# Reshaping an antibody against a phage DNA methyltransferase

The target is a site-specific, adenine-specific DNA methyltransferase from an unclassified Caudoviricetes phage, possibly just one domain of it.

Target sequence: MVTAQGELRFLGGIMDKLWKIADAMKRAAERDSHAGLYAEREDLASEISRYESWEDEGQRYGEPKPERPTLKSVNDALKFHGYKWNARSGEVVKA

Starting antibody Fv: VH: QVQLLQSGAELVRPGASVTLSCKASGYNFTKSSVHWVKQTPVRGLDWIGAFYLYIDSPASNQKVKGRAILTADKSSSTAYMELRSLTSEDSAVYYCTRFEYDPEEDVWGTGTTVTVSS VL: DVLMTQTPLSLPVSLGGQASISCRSSQSVVDSDGTNELEWYLQKPGQSPKLLIYKGSNRLSGVPDRFSGSGSGTDFTLKISRVETEDLGVYYCFQALHEPFTFGGGTKLEIK

Computed backbone of the complex, before any changes:
Amino acid sequence: MVTAQGELRFLGGIMDKLWKIADAMKRAAERDSHAGLYAEREDLASEISRYESWEDEGQRYGEPKPERPTLKSVNDALKFHGYKWNARSGEVVKA
Amino acid sequence: QVQLLQSGAELVRPGASVTLSCKASGYNFTKSSVHWVKQTPVRGLDWIGAFYLYIDSPASNQKVKGRAILTADKSSSTAYMELRSLTSEDSAVYYCTRFEYDPEEDVWGTGTTVTVSS
Amino acid sequence: DVLMTQTPLSLPVSLGGQASISCRSSQSVVDSDGTNELEWYLQKPGQSPKLLIYKGSNRLSGVPDRFSGSGSGTDFTLKISRVETEDLGVYYCFQALHEPFTFGGGTKLEIK
């Protein structure tokens, strides 16, 4: 559904959203001193970066496409650690 | 005191571009987000998008989608929205805002009126 | 996109009367933890919007208890008892679960 401002509307792409969540995970892990969440965030950031590198350079050299995390996989990982993504605030909070 | 101060009113011609600013004070701008909301008398409030200041990647600070370009300058604690290819439908009051998990901590800007006329 | 339909568009009331505003969403606004990510705002002329109710029914600090939010899922209601002149303005519902976040079309509360 397109609003009256559909052409003006700015929605970041999936990569922007994944980085936003990774950043929020880091803030939450530091706030709560949660090593598991911190490790999860580092894994997510690594996966995003590898996918971005492949998009920028690797596909030109025929490298296999790396897996990109999905919103579902990230939400499942958060839930495993007792957290959730809050879309309104852009923060990761305890569930 | 926590506040978002927005730039003054803009009178612009159709087809032109305008850049609106939103200056934060009284909190840590670099660990937050800025949301933009448009308001017209006919359509009311409409959420445009957000720019997230705390990004752990080397990615650009500039985001471009549709006719809006969202940027920020961390050294001046200022967020920007550039509106391109303006039409009379873009005449509105534009707010910047910070949504928090605890809504008691939300902040709304003062609003900027944009008038597009020939 | 989640369509938020408010009724009525204009609501004349007598001072001291009661007002009721409906908001329906085209999709559920219930988060995974069972909370309703639905808000009610009031905007008075010349001012920024002000949050009154969050998560469907929670009043923000300083909001009088004559404001009451109810509902769940896709159907929500804001009720205002003993309407005062300070309550006049435009009310908006807002969902903040599904990007793009969306407002209702607004309900203008005015004196009869």
């Amino acid at each position: 559904m397109v609003t009256a401002q559909g052409e003006l509307r700015f929605l970041g792409g999936i990569m922007d959203k994944l980085w936003k969540i990774a950043d929020a995970m880091k803030r939450a892990a530091e706030r709560d001193s949660h090593a598991g969440l911190y490790a999860e965030r580092e894994d997510l950031a690594s996966e995003i970066s590898r996918y971005e590198s492949w998009e920028d350079e690797g596909q030109r050299y025929g490298e296999p496409k790396p897996e990109r995390p999905t919103l579902k996989s990230v939400n499942d990982a958060l839930k495993f650690h007792g957290y959730k993504w809050n879309a309104r605030s852009g923060e990761v909070v305890k569930a | 005191q926590v506040q978002l101060l927005q730039s003054g009113a803009e009178l612009v011609r159709p087809g032109a571009s305008v850049t609106l600013s939103c200056k934060a004070s009284g909190y840590n701008f670099t660990k937050s987000s800025v949301h933009w909301v448009k308001q017209t008398p006919v359509r009311g409030l409409d959420w445009i998008g957000a720019f997230y200041l705390y990004i752990d990647s080397p990615a650009s600070n500039q985001k471009v989608k549709g006719r809006a370009i969202l940027t920020a300058d961390k050294s001046s604690s200022t967020a920007y929205m550039e509106l391109r290819s303006l039409t009379s439908e873009d005449s509105a009051v534009y707010y910047c805002t910070r949504f928090e998990y605890d809504p008691e901590e939300d902040v709304w800007g003062t609003g900027t009126t944009v008038t597009v006329s020939s | 996109d989640v369509l938020m339909t408010q009724t009525p568009l204009s609501l004349p009331v007598s001072l001291g009367g009661q007002a009721s505003i409906s908001c329906r969403s085209s999709q559920s606004v219930v988060d995974s933890d069972g909370t309703n990510e639905l808000e009610w705002y009031l905007q008075k002329p010349g001012q920024s919007p002000k949050l009154l109710i969050y998560k469907g029914s929670n009043r923000l600090s300083g909001v009088p208890d004559r404001f009451s939010g109810s509902g769940s899922g896709t159907d929500f209601t804001l009720k205002i008892s003993r309407v005062e002149t300070e309550d006049l303005g435009v009310y908006y519902c807002f969902q903040a679960l599904h990007e793009p976040f969306t407002f209702g079309g607004g309900t203008k509360l005015e004196i009869k």

Binder residues carry HC or LC, for heavy or light chain, and are numbered sequentially along each chain. Residues without a prefix belong to the target. Every structure and binding outcome here is a computer prediction, not a measurement.

At the start, the antibody's CDR loops meet the target's Lys84 to Val93 stretch and the helical residues Lys20 and Arg27, while its framework touches Glu7 to Phe10. Each trial is compared with the working design, the best so far.

## Trial 1: leucine in place of LC Glu37

This CDR-L1 glutamate only grazes Asn86 and Arg88.

Q: Is the predicted binder better, worse or equivalent?

A: Much worse, with no reliable pose. Such light contacts explain little, but an acid may suit the surroundings of Arg88 better than a hydrocarbon does.

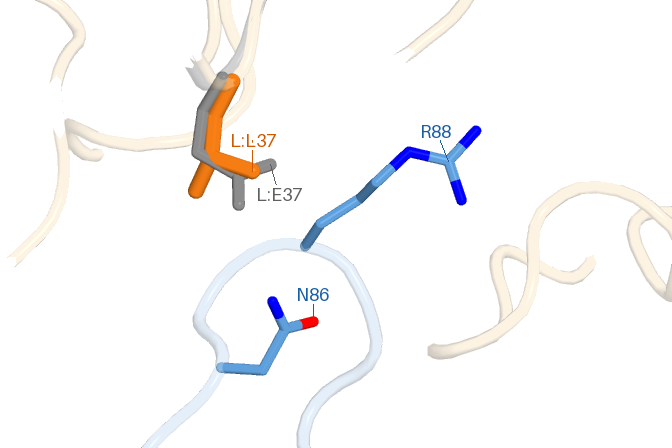
Leucine in place of LC Glu37 near Asn86 and Arg88, with the old side chain gray, the new orange and target residues blue. The close-ups each come from a single predicted structure, whose polar contacts are dashed; the text goes by what most predictions agree on, which may be fewer bonds.

## Trial 2: tyrosine in place of LC Glu39

LC Glu39, in CDR-L1, lies against Arg88 and forms a salt bridge with it.

Q: Is predicted binding worse than the working design's?

A: No, about the same, so the glutamate stays. In a shifted pose, tyrosine packs against Arg88 and hydrogen-bonds to it, perhaps compensating for the lost bridge.

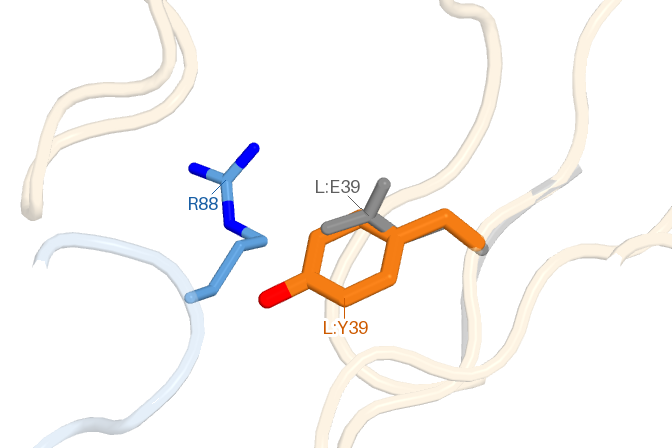
Tyrosine in place of LC Glu39, with Arg88.

## Trial 3: arginine in place of LC Glu99

This CDR-L3 glutamate makes a salt bridge with Lys20.

Q: Is the predicted effect beneficial, detrimental or neutral?

A: Detrimental, and no dependable pose emerges. A positive charge facing Lys20 probably turns attraction into repulsion.

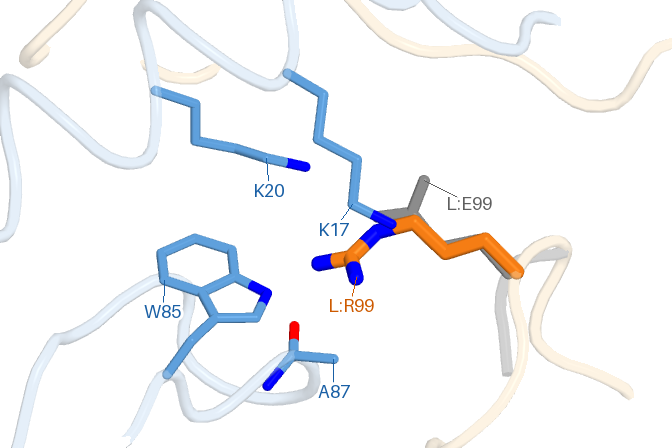
Arginine in place of LC Glu99, with Lys17 and Lys20.

## Trial 4: arginine in place of HC Tyr54, glutamine in place of HC Glu100

HC Tyr54, in CDR-H2, rests against Arg27. HC Glu100, in CDR-H3, hydrogen-bonds to Arg88 through its backbone.

Q: Would this pair be expected to help or hurt the interaction?

A: Hurt. The pose is uncertain, and neither substitution can be blamed individually.

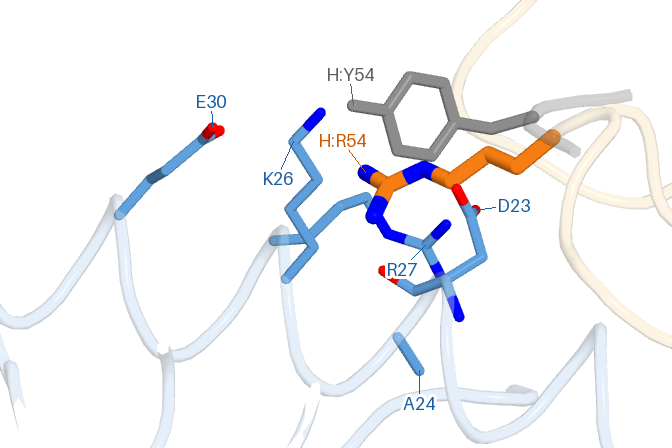
Arginine in place of HC Tyr54, with Asp23, Arg27 and Glu30.

## Trial 5: leucine in place of HC Phe99, glutamine in place of LC Thr35

HC Phe99, in CDR-H3, presses against Arg88. LC Thr35, in CDR-L1, has no lasting target contact.

Q: Would you expect these to destabilise the complex?

A: No, it is predicted to be stabilised, and both enter the working design. Leucine still meets Arg88, while glutamine makes no consistent contact. The smaller side chain may fit the arginine better, but the contacts don't reveal which substitution matters.

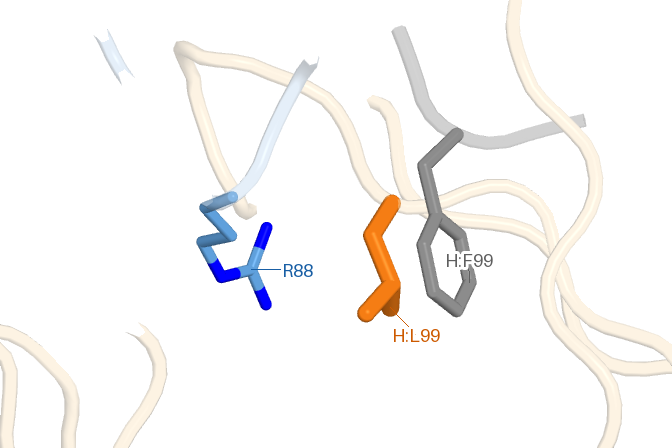
Leucine in place of HC Phe99, with Arg88.

## Trial 6: arginine in place of HC Tyr54

The substitution at this Arg27 contact returns, now alone.

Q: Better, worse or equivalent in predicted binding?

A: Much better, and it is kept. The pose shifts, and the arginine forms a salt bridge with Glu91 and a hydrogen bond to the Ser89 backbone, while its own backbone bonds to Arg27. Its length and charge apparently reach partners that tyrosine does not. This casts suspicion on HC Gln100 in trial 4, although the background also differs.

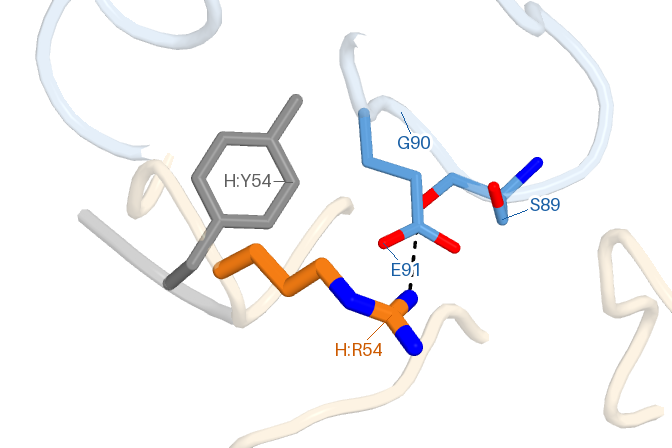
Arginine in place of HC Tyr54, with Ser89, Gly90 and Glu91.

## Trial 7: glutamate in place of HC His35

This CDR-H1 histidine touches Arg88 and hydrogen-bonds to its backbone.

Q: Is the variant predicted to bind worse?

A: Yes, far worse, with no trustworthy pose. An acid near arginine sounds attractive, but glutamate probably cannot reproduce the ring's fit and backbone bond.

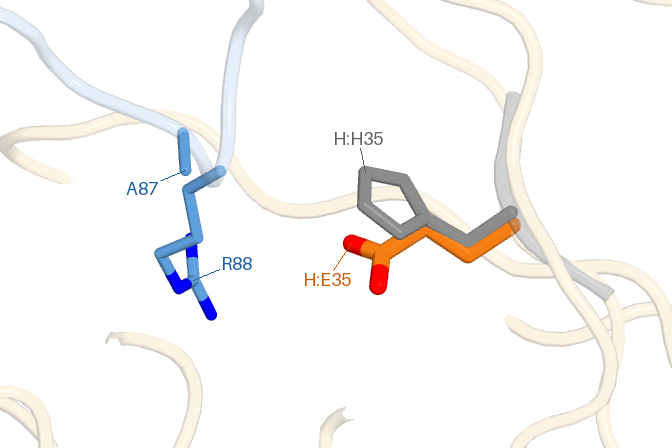
Glutamate in place of HC His35, with Ala87 and Arg88.

## Trial 8: phenylalanine in place of HC Tyr52

This CDR-H2 tyrosine touches Lys20, Ala87, Ser89 and Gly90, and hydrogen-bonds to the Ala87 backbone.

Q: Which label fits the prediction: beneficial, detrimental or neutral?

A: Neutral, so tyrosine remains. Phenylalanine loses the bond but still covers Ser89 and Gly90, and contacts around Arg88 rearrange. The hydroxyl seems dispensable.

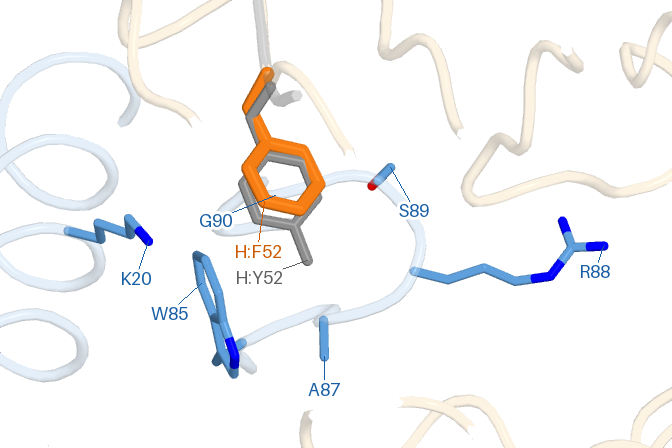
Phenylalanine in place of HC Tyr52, with Lys20, Ala87, Ser89 and Gly90.

## Trial 9: valine in place of HC Leu99, asparagine in place of LC Asp33

HC Leu99 lies against Arg88. LC Asp33, in CDR-L1, forms a salt bridge with Lys84 and touches Ala95.

Q: Do these help or hurt the modelled interaction?

A: They hurt badly, leaving no convincing pose. Shortening the leucine, removing the charge, or both could be responsible.

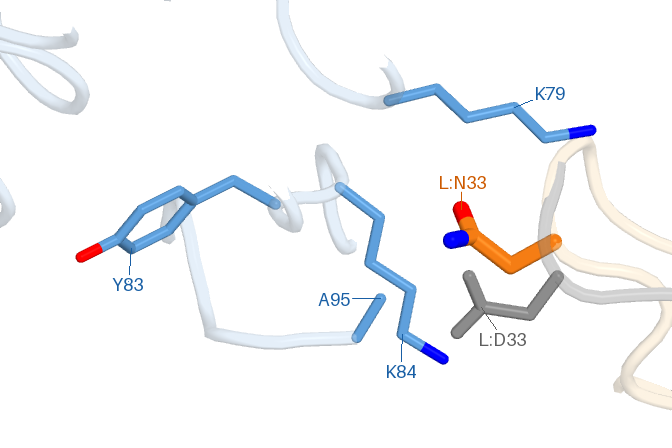
Asparagine in place of LC Asp33, with Lys84 and Ala95.

## Trial 10: glutamate in place of HC Lys31, serine in place of LC Asp33

HC Lys31, in CDR-H1, has no regular target partner, while LC Asp33 pairs with Lys84.

Q: Is the complex predicted to become less stable?

A: No, it is likely stabilised, and both substitutions carry forward. Glutamate gains a salt bridge with Arg27, and serine hydrogen-bonds to Lys84. The new bridge is a plausible cause, though not tested alone. A charge at LC 33 is evidently not essential.

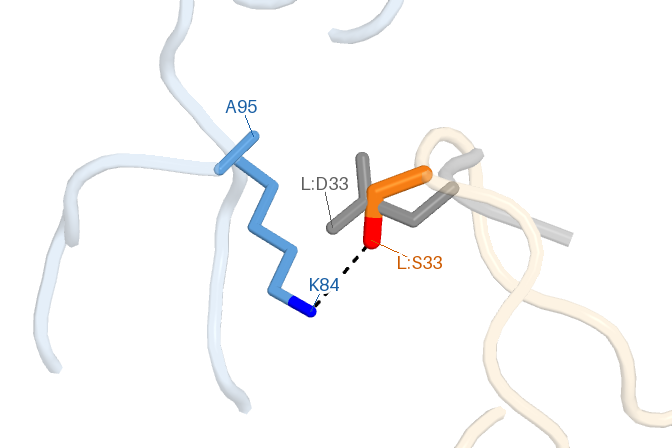
Serine in place of LC Asp33, with Lys84 and Ala95.

## Trial 11: isoleucine in place of HC Leu99, methionine in place of LC Ser32

HC Leu99 contacts Arg88, and LC Ser32, in CDR-L1, just brushes Lys79 and Lys84.

Q: Does this give a better, worse or equivalent predicted binder?

A: Far worse. Isoleucine still touches Arg88 and methionine reaches Asn75, Leu78, Lys79 and Lys84, but HC Ser33 loses Arg88 and Ser89. Isoleucine and valine both branch close to the backbone, which may fit HC 99 poorly, although neither is tried alone.

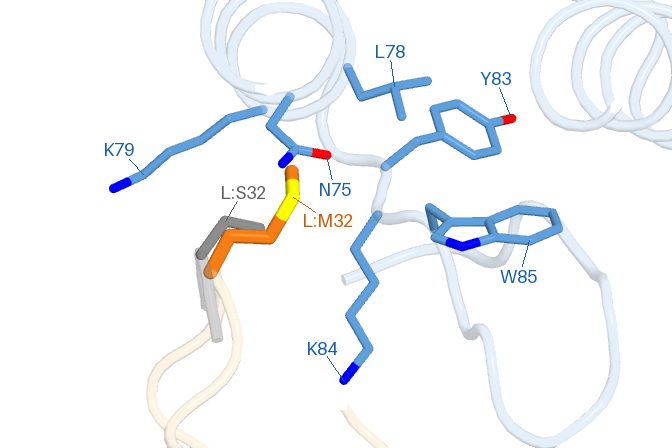
Methionine in place of LC Ser32, with Asn75, Leu78, Lys79 and Lys84.

## Trial 12: aspartate in place of LC Glu39

The glutamate still forms its salt bridge with Arg88.

Q: Does predicted binding fall below the working design's?

A: No, it is about level, and glutamate is retained. Aspartate keeps the bridge, so the shorter reach appears sufficient.

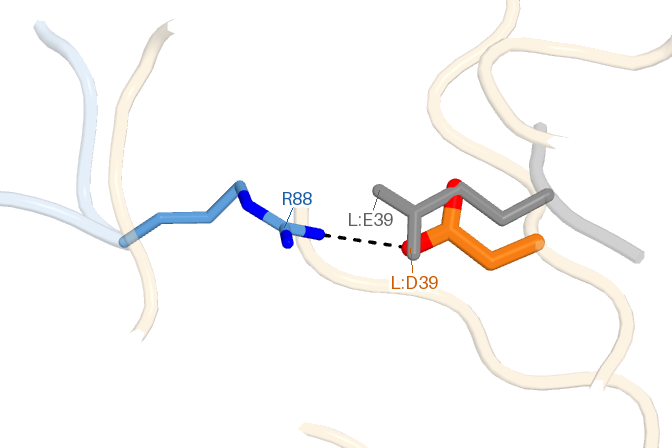
Aspartate in place of LC Glu39, with Arg88.

## Trial 13: asparagine in place of HC His35

The histidine packs against Arg88 and bonds to its backbone.

Q: Beneficial, detrimental or neutral for predicted binding?

A: Detrimental. Asparagine makes no stable contact, and nearby HC Ser33 lets go of Arg88 and Ser89. Together with the glutamate result, this suggests that polarity cannot replace the ring's shape.

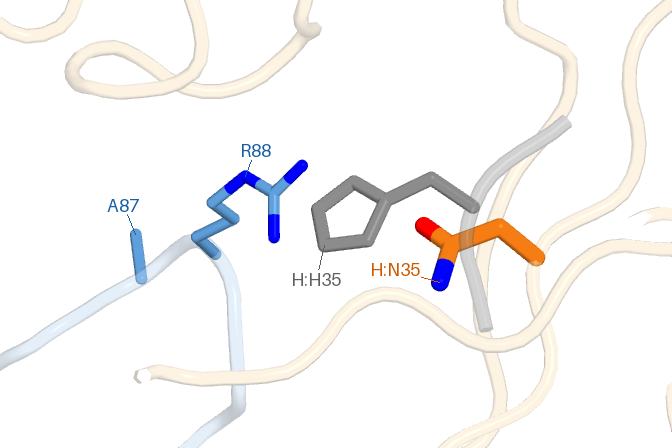
Asparagine in place of HC His35, with Ala87 and Arg88.

## Trial 14: glycine in place of HC Ser33

This CDR-H1 serine hydrogen-bonds to the Arg88 backbone and touches Ser89.

Q: Would you expect this to help or hurt binding?

A: Hurt, and greatly. Glycine holds neither contact, and HC His35 stops packing against Arg88. The serine bond also vanishes in trial 8 without a predicted penalty, so lost packing or a looser loop may contribute.

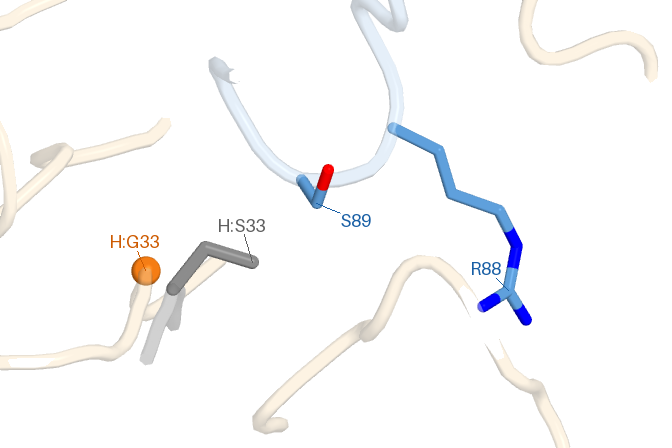
Glycine in place of HC Ser33, with Arg88 and Ser89.

## Trial 15: leucine in place of HC Tyr52, glutamate in place of LC Ser32

HC Tyr52 spans Lys20, Trp85, Ala87, Ser89 and Gly90. LC Ser32 skims Lys79 and Lys84.

Q: Would you expect a less stable complex?

A: Yes, it is likely destabilised. In a shifted pose, leucine keeps only Lys20 and Gly90, and glutamate touches Asn75 without pairing with either lysine. Losing the flat ring may be the cost, though the two effects cannot be separated.

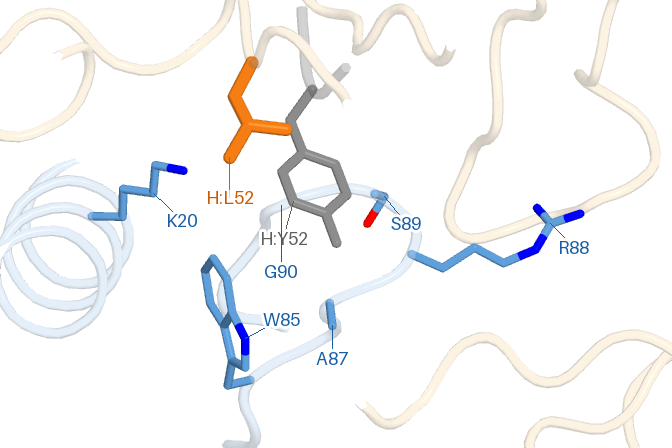
Leucine in place of HC Tyr52, with Lys20, Trp85, Ala87, Ser89 and Gly90.

## Trial 16: glycine in place of HC Arg54, phenylalanine in place of HC Leu99

HC Arg54 engages Arg27, Ser89 and Glu91, while HC Leu99 meets Arg88.

Q: Is the modelled binder better, worse or equivalent?

A: Much worse, and in a different pose. Phenylalanine still contacts Arg88, but glycine merely grazes Leu71 and Lys72. Given trial 6, losing the arginine is the likelier cause.

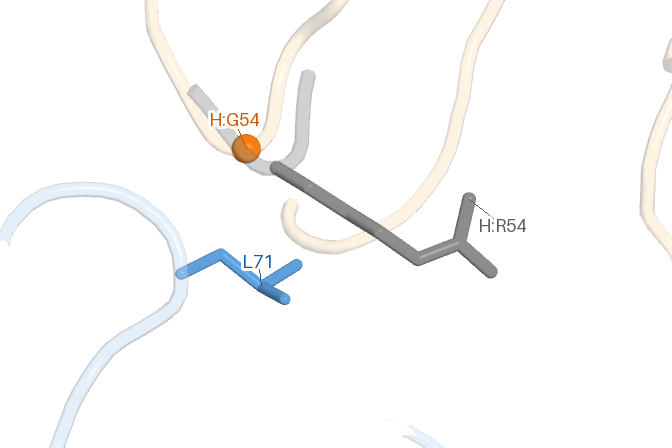
Glycine in place of HC Arg54, with Leu71.

## Trial 17: tryptophan in place of HC Pro58, valine in place of LC Ala96

HC Pro58, in CDR-H2, hydrogen-bonds to Lys20 through its backbone. LC Ala96, in CDR-L3, sits against Arg88.

Q: Is this expected to bind worse than the working design?

A: No, about the same, and neither is adopted. Both contacts persist, and the added bulk seems to find nothing new to grip.

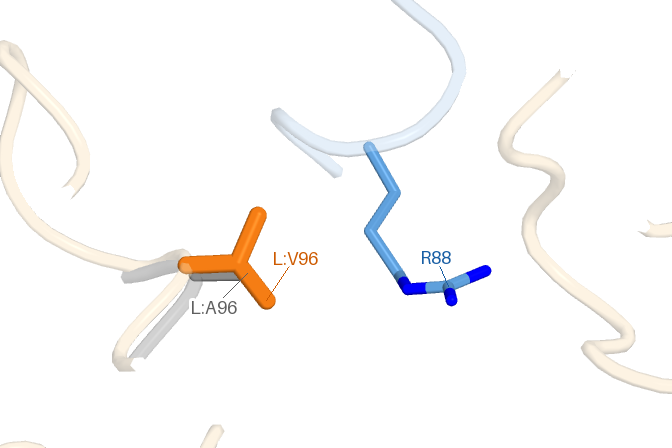
Valine in place of LC Ala96, with Arg88.

## Trial 18: arginine in place of HC Glu31, aspartate in place of LC Glu99

HC Glu31 forms a salt bridge with Arg27, and LC Glu99 now rests against Lys17.

Q: Is the computed effect beneficial, detrimental or neutral?

A: Detrimental. Aspartate gains a salt bridge with Lys17, but the new arginine has no steady partner. Losing the Arg27 bridge probably outweighs the gain, consistent with trial 10.

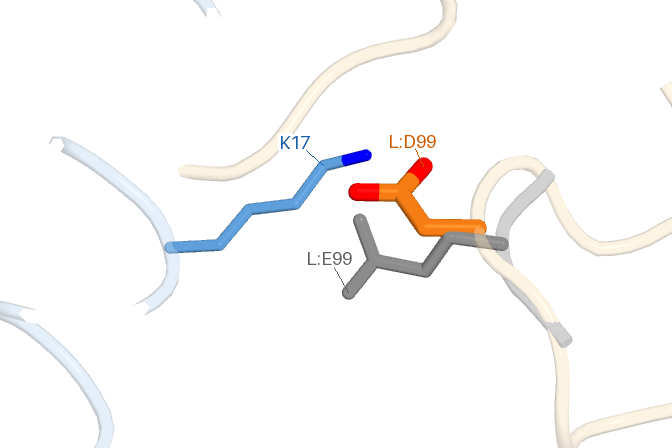
Aspartate in place of LC Glu99, with Lys17.

## The final design

The best design comes from trial 10 and is predicted to bind far better than the start, with a confidently modelled interface. It carries HC Glu31, HC Arg54, HC Leu99, LC Ser33 and LC Gln35.

Final sequence: VH: QVQLLQSGAELVRPGASVTLSCKASGYNFTESSVHWVKQTPVRGLDWIGAFYLRIDSPASNQKVKGRAILTADKSSSTAYMELRSLTSEDSAVYYCTRLEYDPEEDVWGTGTTVTVSS VL: DVLMTQTPLSLPVSLGGQASISCRSSQSVVDSSGQNELEWYLQKPGQSPKLLIYKGSNRLSGVPDRFSGSGSGTDFTLKISRVETEDLGVYYCFQALHEPFTFGGGTKLEIK

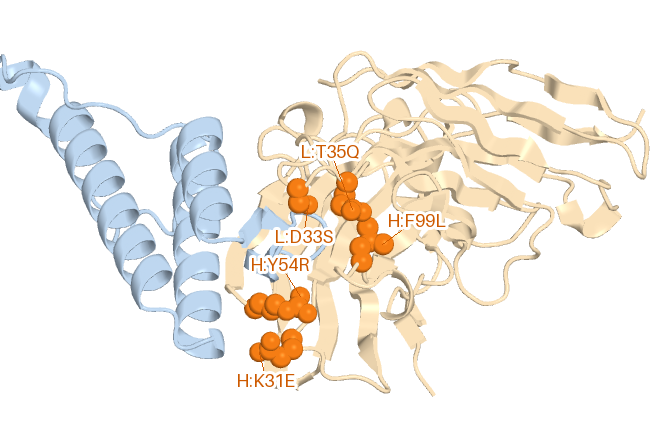
The final complex, with the target pale blue, the binder pale orange and side chains that differ from the start as orange spheres.

## What this target wants

The predictions favor a close fit around Arg88. HC Ser33 and HC His35 bond to its backbone, HC Leu99 packs against it, and HC Asp106 and LC Glu39 balance its charge, though LC 39 also accepts aspartate or tyrosine. Alongside, they favor an aromatic ring at HC 52 over Ser89 and Gly90.

Arginine at HC 54, reaching Glu91, gives the clearest single predicted gain. Elsewhere the predictions lean toward acidic or polar partners for this largely basic site: HC Glu31 for Arg27, LC Asp31 and LC Ser33 for Lys84, and LC Glu99 near Lys17.

They argue against replacing HC His35, glycine at HC 33, leucine at LC 37 and arginine at LC 99. On evidence from paired substitutions only, they also disfavor valine or isoleucine at HC 99, glutamine at HC 100, glycine at HC 54 and a positive charge at HC 31.